# Tuning a nanobody interface, mutant by mutant

The target is a catechol 2,3-dioxygenase-like lactoylglutathione lyase family enzyme from Actinomycetes.

Target sequence: MSLRLSSCALAVDDLEQALAFYRDVLGFEVNDNAASLEAPAVAPPRQPDMRIFLVPRPADPSAERRTVADDLVHRLVFATDDCDAVFERLEAAGTEVMQEPIDRPGIRDCAFLDPSGNLLRFTQATGEGKAR

Starting nanobody, numbered sequentially like the target: DVQLQASGGGSVQAGGSLRLSCVASQNIFRRAVSGWYRQVPGSQRERVALIHEDEEFYAGSVEGRFTISRDNAKNSIYLQMNNLKPEDSAVYYCRAKLGPEYWGQGTQVTVSS

Predicted complex (target, then binder):
Amino acid sequence: MSLRLSSCALAVDDLEQALAFYRDVLGFEVNDNAASLEAPAVAPPRQPDMRIFLVPRPADPSAERRTVADDLVHRLVFATDDCDAVFERLEAAGTEVMQEPIDRPGIRDCAFLDPSGNLLRFTQATGEGKAR
Amino acid sequence: DVQLQASGGGSVQAGGSLRLSCVASQNIFRRAVSGWYRQVPGSQRERVALIHEDEEFYAGSVEGRFTISRDNAKNSIYLQMNNLKPEDSAVYYCRAKLGPEYWGQGTQVTVSS
Repeated sequence: MSLRLSSCALAVDDLEQALAFYRDVLGFEVNDNAASLEAPAVAPPRQPDMRIFLVPRPADPSAERRTVADDLVHRLVFATDDCDAVFERLEAAGTEVMQEPIDRPGIRDCAFLDPSGNLLRFTQATGEGKAR
Repeated sequence: DVQLQASGGGSVQAGGSLRLSCVASQNIFRRAVSGWYRQVPGSQRERVALIHEDEEFYAGSVEGRFTISRDNAKNSIYLQMNNLKPEDSAVYYCRAKLGPEYWGQGTQVTVSS
């Protein structure tokens, strides 16, 4: 069986702010082939065929926006070969820190929030351990 | 406009326990990045424990000893601090961020050897 994730949708509060973060802080590419969703998509540089659609939340939090926001992804986990370098870059850009780099069995990871409150975790494999 | 009130600090011997509480004037902790920071005079505030949605985050120095929790019905978050060490002595502040950032007043925790 050969499966590849091709796209997901990430809820954002402000599209231009989110684009600036993913493009300029994380170095992601912007992809306009998302006309069917009417939102831009971003992708990590080494996964250019990935489509992470940035979907603005509705203004009224009591309406169906709450239901849509609850159904979108709101956390992402990225593999990196240098967790400390990622941490230093995001911290220097003023990104909200959730967890400094910590060694765990077989991994070293850190965590941030994007400007819209989505959780971003960055995981570096460090040996023959199980991810936890 | 949102007000946070922290309580539960005090003096305790090393190895003891304390439970901090933070009550919000509005239902903010359900959606906010919420948690506890601490500060020793002359230093910057240090992240202690955060809660965001279903996930808890701890500083390495407190992991396994401290537990953060949230009670949305009471507009409250808590910090259960077990096996306290003198190094845990600090003023503890609760924080909630949902766009704007809100801080409670500090509550002193003092751990004697």

All structures and outcomes here are computed predictions about the interface, not measurements.

## S34A and E55Q

In the binder, CDR2 residue E55 forms salt bridges with target R75 and R121, while S34 in CDR1 has no stable contact. Is the S34A, E55Q mutant predicted to outperform the starting design?

Yes, and it becomes the incumbent, the design to beat. Q55 rests against target R75, and A34 makes no contact. The salt bridges appear dispensable, though the contacts do not explain the gain or show which mutation supplies it.

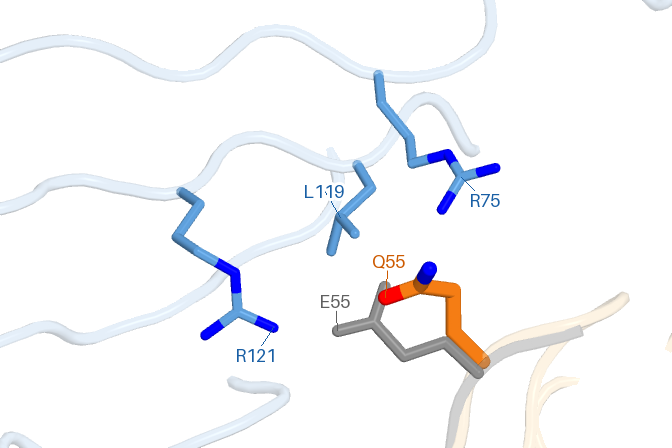
E55Q, with the old side chain in gray, the new one in orange, and target R75, L119 and R121 in blue. These views use one predicted model apiece and draw its polar contacts as dashes; the description keeps to bonds found in a majority of the models.

## H52Y

Binder H52, in CDR2, touches target L113 and hydrogen bonds to the backbone of G117. What happens to predicted binding with H52Y?

It improves, and the mutation is kept. Y52 preserves both contacts and also reaches target M98, so the larger ring probably covers this hydrophobic patch more fully.

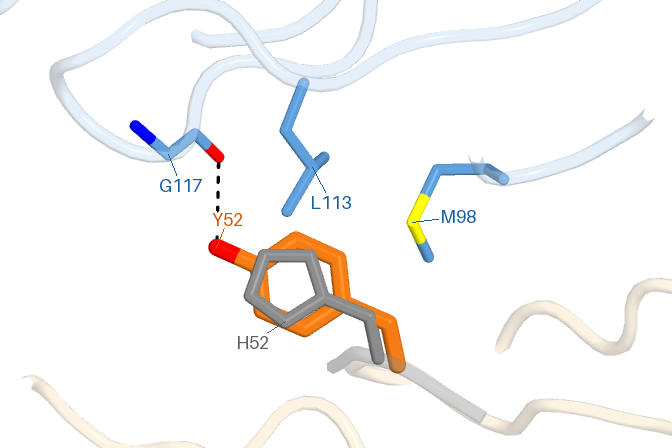
H52Y beside target M98, L113 and G117.

## Q55D

Binder Q55 lies against target R75. Does Q55D leave predicted binding intact?

Yes, essentially untouched, and the incumbent keeps Q55. Aspartate forms a salt bridge with target R75, but the cost of stripping water from the charges may cancel the benefit.

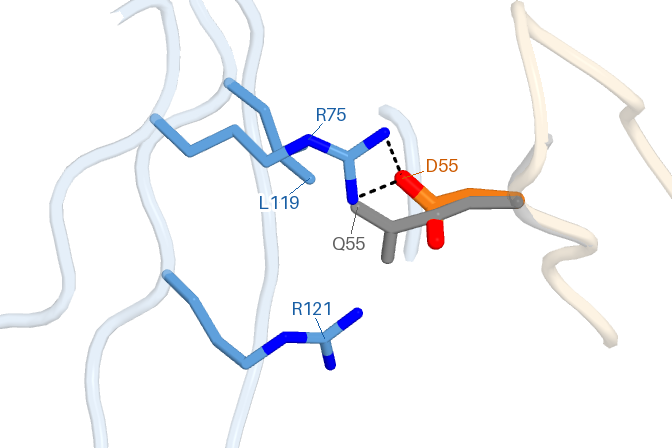
Q55D near target R75, L119 and R121.

## V33I, Q55E and E101T

Binder V33, in CDR1, touches target M98, and Q55 meets target R75. Binder E101, in CDR3, has no lasting contact. Does a mutant with V33I, Q55E and E101T outperform the incumbent?

No, it is predicted to underperform. I33 adds target L113, E55 pairs with target R75, and binder F57 gains target Q99, but framework residue R47 loses its hydrogen bond to the backbone of target V97. That loss may outweigh the additions.

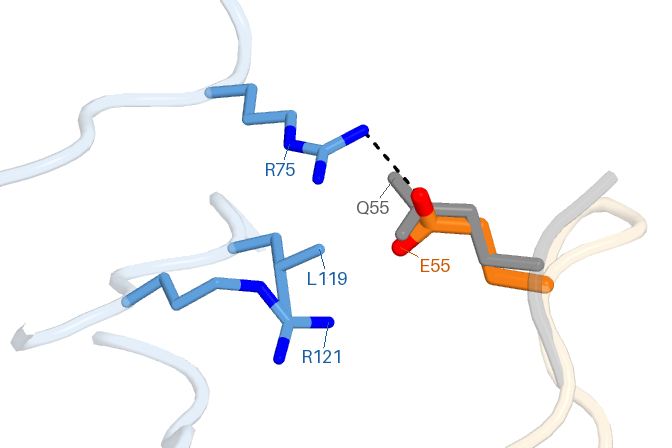
Q55E near target R75, L119 and R121.

## L50V, E53R and Q55D

In CDR2, L50 touches target M98, E53 has no steady partner, and Q55 meets target R75. What happens if we go with L50V, E53R and Q55D?

Predicted binding improves, and all three mutations enter the incumbent. On the target, V50 still touches M98, R53 reaches V73, and D55 pairs with R75 while touching L119. Binder R47 and F57 also settle against target E100 and Q99, respectively. Since Q55D alone is neutral, the gain probably involves the other mutations or the combination.

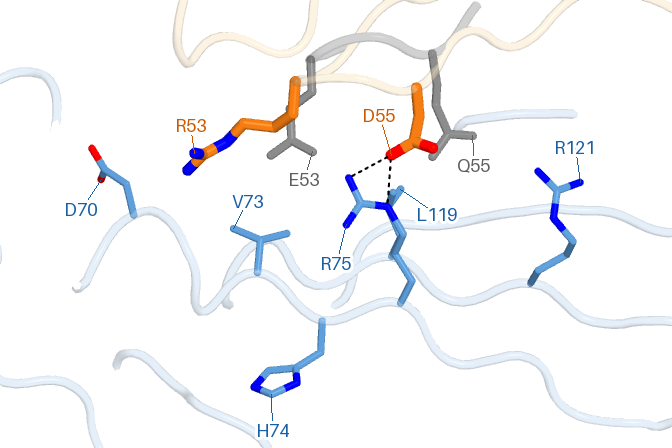
Q55D and E53R with target V73, R75, L119 and their neighbors.

## R30D, Y52L and D55W

Binder R30, in CDR1, has no stable contact. Y52 now touches target V73 as well as M98, L113 and G117, and D55 engages target R75 and L119. Do R30D, Y52L and D55W leave binding intact?

No, they severely impair predicted binding. L52 loses target V73 and the G117 hydrogen bond. W55 lies against target V73, R75 and L119 without a salt bridge, and binder R47 no longer packs against target E100. Extra bulk apparently cannot replace the lost polar contacts.

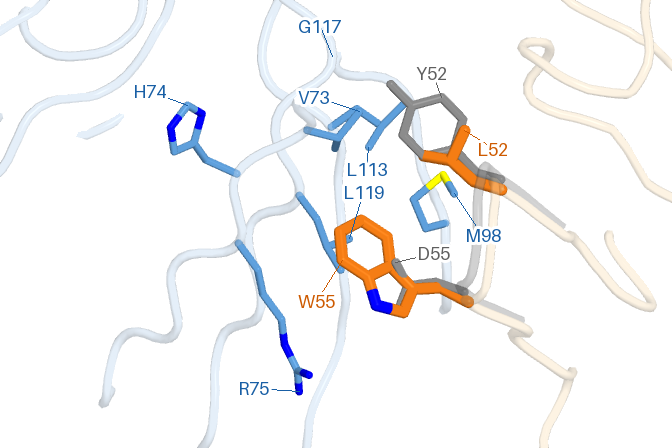
Y52L and D55W among target V73, R75, M98, L113, G117 and L119.

## N27E, R30W and R53K

Binder N27, in CDR1, grazes target R65, R30 has no partner, and R53 leans on target V73. Does the N27E, R30W, R53K mutant outperform the incumbent?

No, it underperforms in the prediction. Neither E27 nor W30 holds a contact, and binder D55 loses target L119. K53 leaves target V73 and sits near target R57, where like charges may repel.

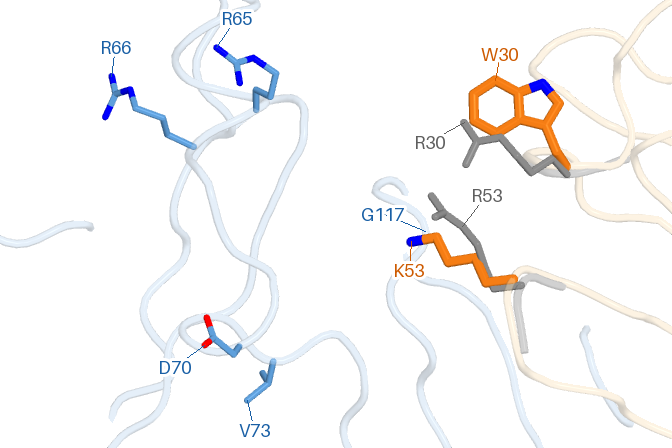
R53K and R30W with target R65, R66, D70 and V73.

## R30S

Binder R30 makes no lasting contact with the target. What happens to predicted binding with R30S alone?

Nothing really; it is roughly unchanged, and the incumbent stands. Serine finds no partner either, and although binder R47 stops packing against target E100, position 30 seems to contribute little.

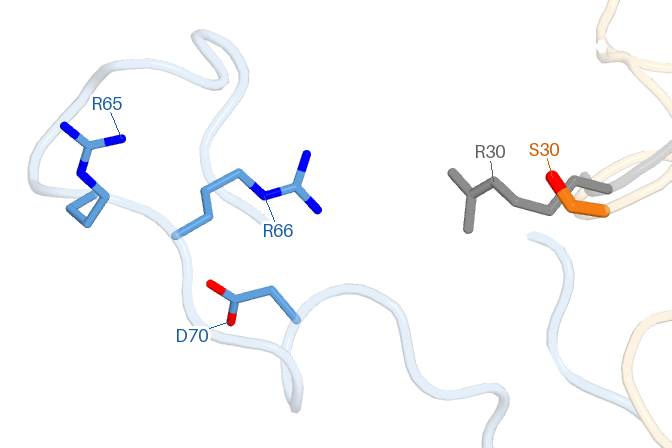
R30S with target R65, R66 and D70.

## R31K, V50G and F57V

Binder F57, in CDR2, spans target M98, Q99, A111 and L119. V50 also touches target M98, while R31 in CDR1 has no stable contact. Does binding survive R31K, V50G and F57V?

No, it is predicted to suffer greatly, and the nanobody cannot be placed reliably on the target. Shrinking two side chains around target M98 plausibly hollows out the hydrophobic center of the interface.

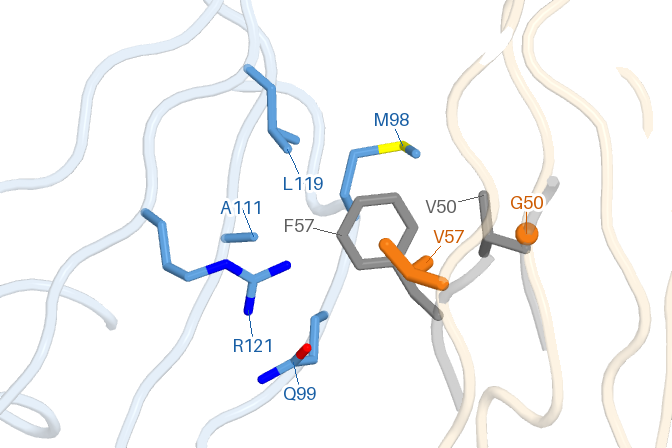
F57V and V50G with target M98, Q99, A111 and L119.

## R30Q and F57V

Binder R30 lacks a partner, whereas F57 covers the patch around target M98. Does the R30Q, F57V mutant, which retains V50, outperform the incumbent?

No, its predicted binding is far worse, with no dependable bound arrangement. Because position 30 tolerates serine, losing the phenyl ring is the likelier cause.

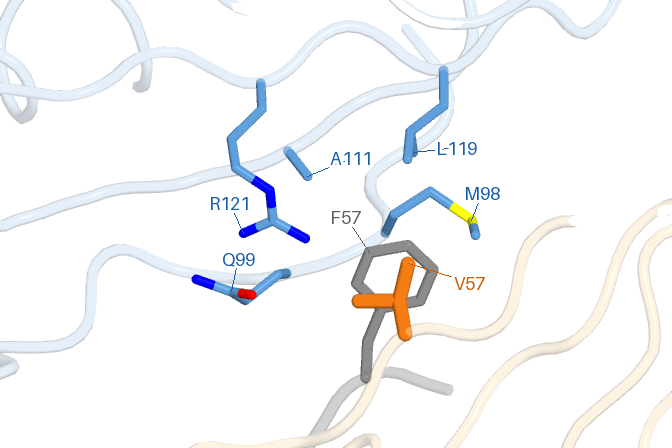
F57V with target M98, Q99, A111 and L119.

## R30Y, Y52F and D54S

Binder Y52 hydrogen bonds to target G117 amid its hydrophobic contacts, its CDR2 neighbor D54 brushes target R75, and R30 is unengaged. What happens with R30Y, Y52F and D54S?

Predicted binding gets much weaker. F52 keeps target M98 and L113 but loses V73 and the G117 bond. S54 gains a hydrogen bond to target R75, Y30 finds no partner, and binder R53 approaches the like charge of target R57. The missing tyrosine hydroxyl is a reasonable suspect, though it is not tested alone.

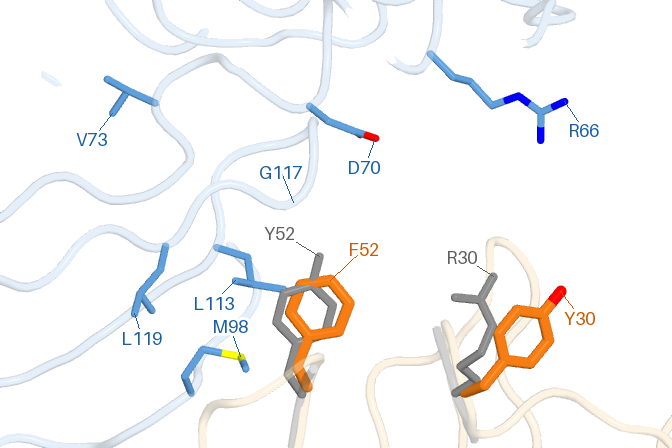
Y52F and R30Y with target R66, V73, M98, L113 and G117.

## F57L

The ring of binder F57 contacts target M98, Q99, A111 and L119. Does F57L leave predicted binding intact?

No, it impairs it badly. Leucine holds target M98 and Q99 but misses A111 and L119. The effects spread through the binder: V33 shifts from target M98 to L113, Y52 loses target M98 and the G117 bond, and R53 nears target R57. Hydrophobicity alone seems insufficient, and the broad ring may seat the whole loop.

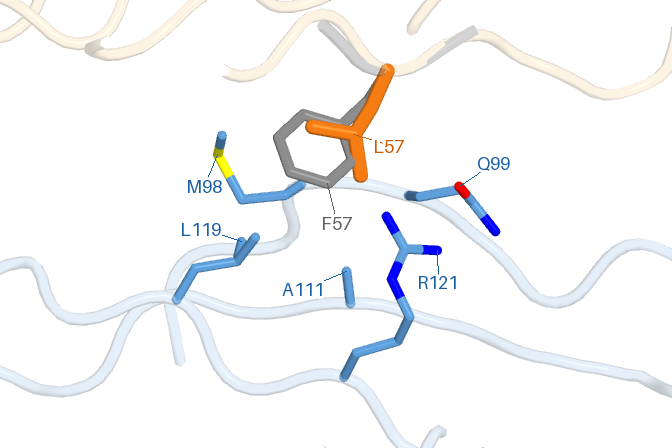
F57L with target M98, Q99, A111 and L119.

## Y52L, D54P and D55G

Binder Y52 engages target V73, M98, L113 and G117. D54 skims target R75, and D55 forms a salt bridge with it. Does the Y52L, D54P, D55G mutant outperform the incumbent?

No, it is predicted to do far worse, and its position on the target is uncertain. Besides removing contacting groups, these mutations put a rigid proline beside a flexible glycine, which may reshape CDR2.

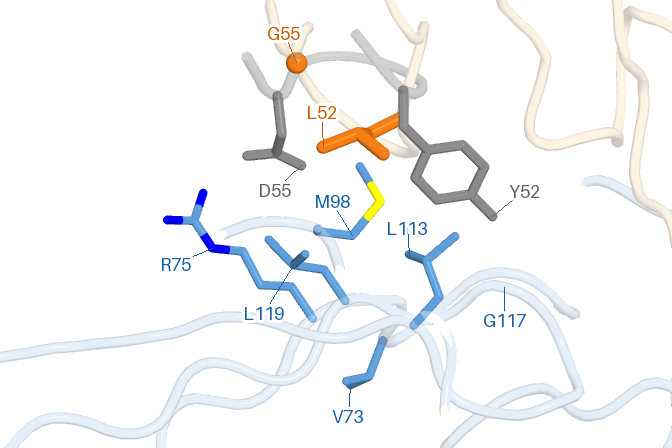
Y52L and D55G with target V73, R75, M98, L113, G117 and L119.

## R31H and F57I

Binder R31 has no steady partner, while F57 stretches from target M98 and Q99 to A111 and L119. What happens if we choose R31H and F57I?

Predicted binding weakens sharply, and no convincing complex emerges. Like valine and leucine, isoleucine probably cannot reproduce the reach and flat face of phenylalanine.

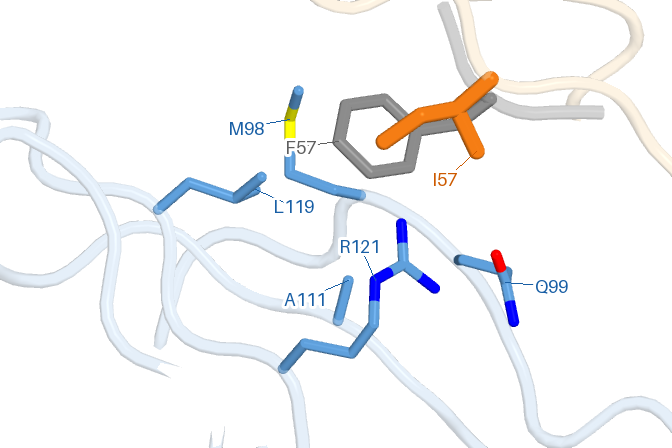
F57I with target M98, Q99, A111 and L119.

## V50L and Y52H

Binder V50 and Y52 both touch target M98, and Y52 also meets target V73, L113 and G117. Do V50L and Y52H, which restore the starting residues, leave binding intact?

No, predicted binding falls steeply. L50 still touches target M98, but H52 only rests on target L113 and G117, without the hydrogen bond. Binder R47, D55 and F57 lose packing against target E100, L119 and Q99, respectively, and binder R53 nears target R57. This fits the earlier benefit of H52Y, although V50L may share the blame.

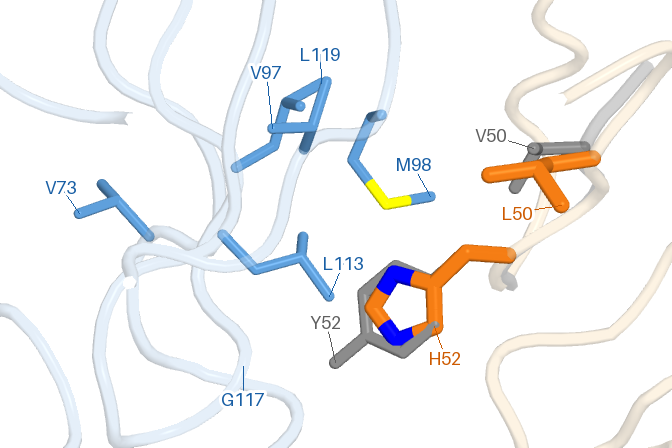
Y52H and V50L with target V73, M98, L113 and G117.

## R30Q and R53G

Binder R30 has no stable contact, and R53 lies against target V73. Does the R30Q, R53G mutant outperform the incumbent?

No, it is predicted to underperform. Neither new residue holds on to the target. The lost contact with target V73, or a looser loop with glycine, could account for the decline.

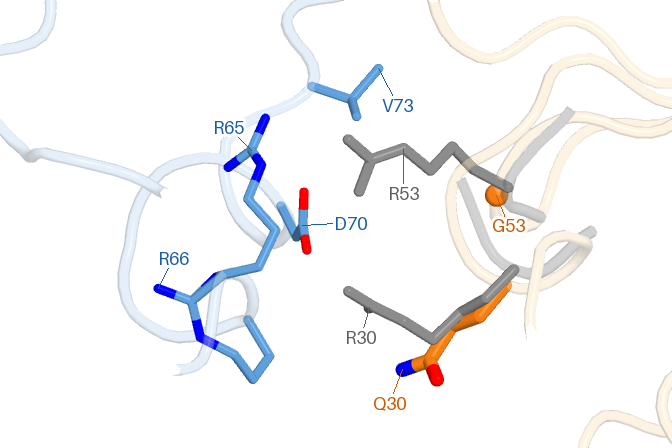
R53G and R30Q with target R65, R66, D70 and V73.

## The final design

The best design carries S34A, L50V, H52Y, E53R and E55D, the last by way of glutamine. It is predicted to bind far better than the start, with a confidently modelled interface.

Final sequence: DVQLQASGGGSVQAGGSLRLSCVASQNIFRRAVAGWYRQVPGSQRERVAVIYRDDEFYAGSVEGRFTISRDNAKNSIYLQMNNLKPEDSAVYYCRAKLGPEYWGQGTQVTVSS

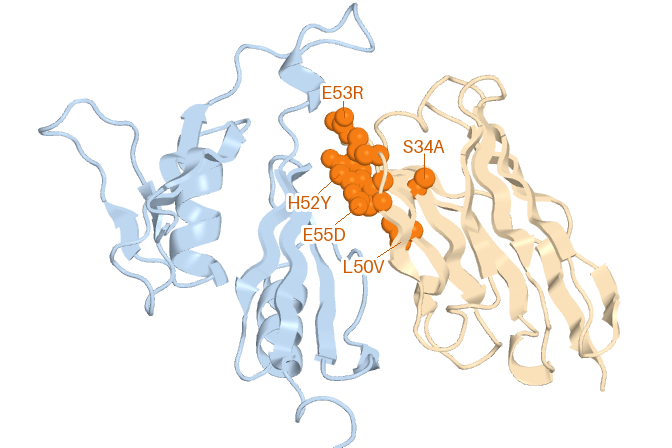
The final complex, with the target in pale blue, the binder in pale orange, and side chains that differ from the start as orange spheres.

## What this target wants from a binder

The predictions favor two aromatic residues in CDR2 around target M98. Phenylalanine at binder position 57 extends to target Q99, A111 and L119. Tyrosine at 52 covers target V73 and L113 and hydrogen bonds to the G117 backbone. Binder V33 and V50 complete the hydrophobic cluster.

Nearby, the favored design has arginine at 53 against target V73 and aspartate at 55 beside target R75, though glutamine does about as well at 55 where the two are compared. Salt bridges join binder R47 to target E100, binder E63 to target R104, and binder R95 and K97 to target E96, but no mutation tests their worth.

The predictions argue against aliphatic side chains at binder position 57 and against replacing Y52. Less directly, because other mutations accompany them, they disfavor lysine at 53 and glycine or proline substitutions in CDR2. They also suggest that an added salt bridge need not help, and that keeping both aromatic rings seated matters more.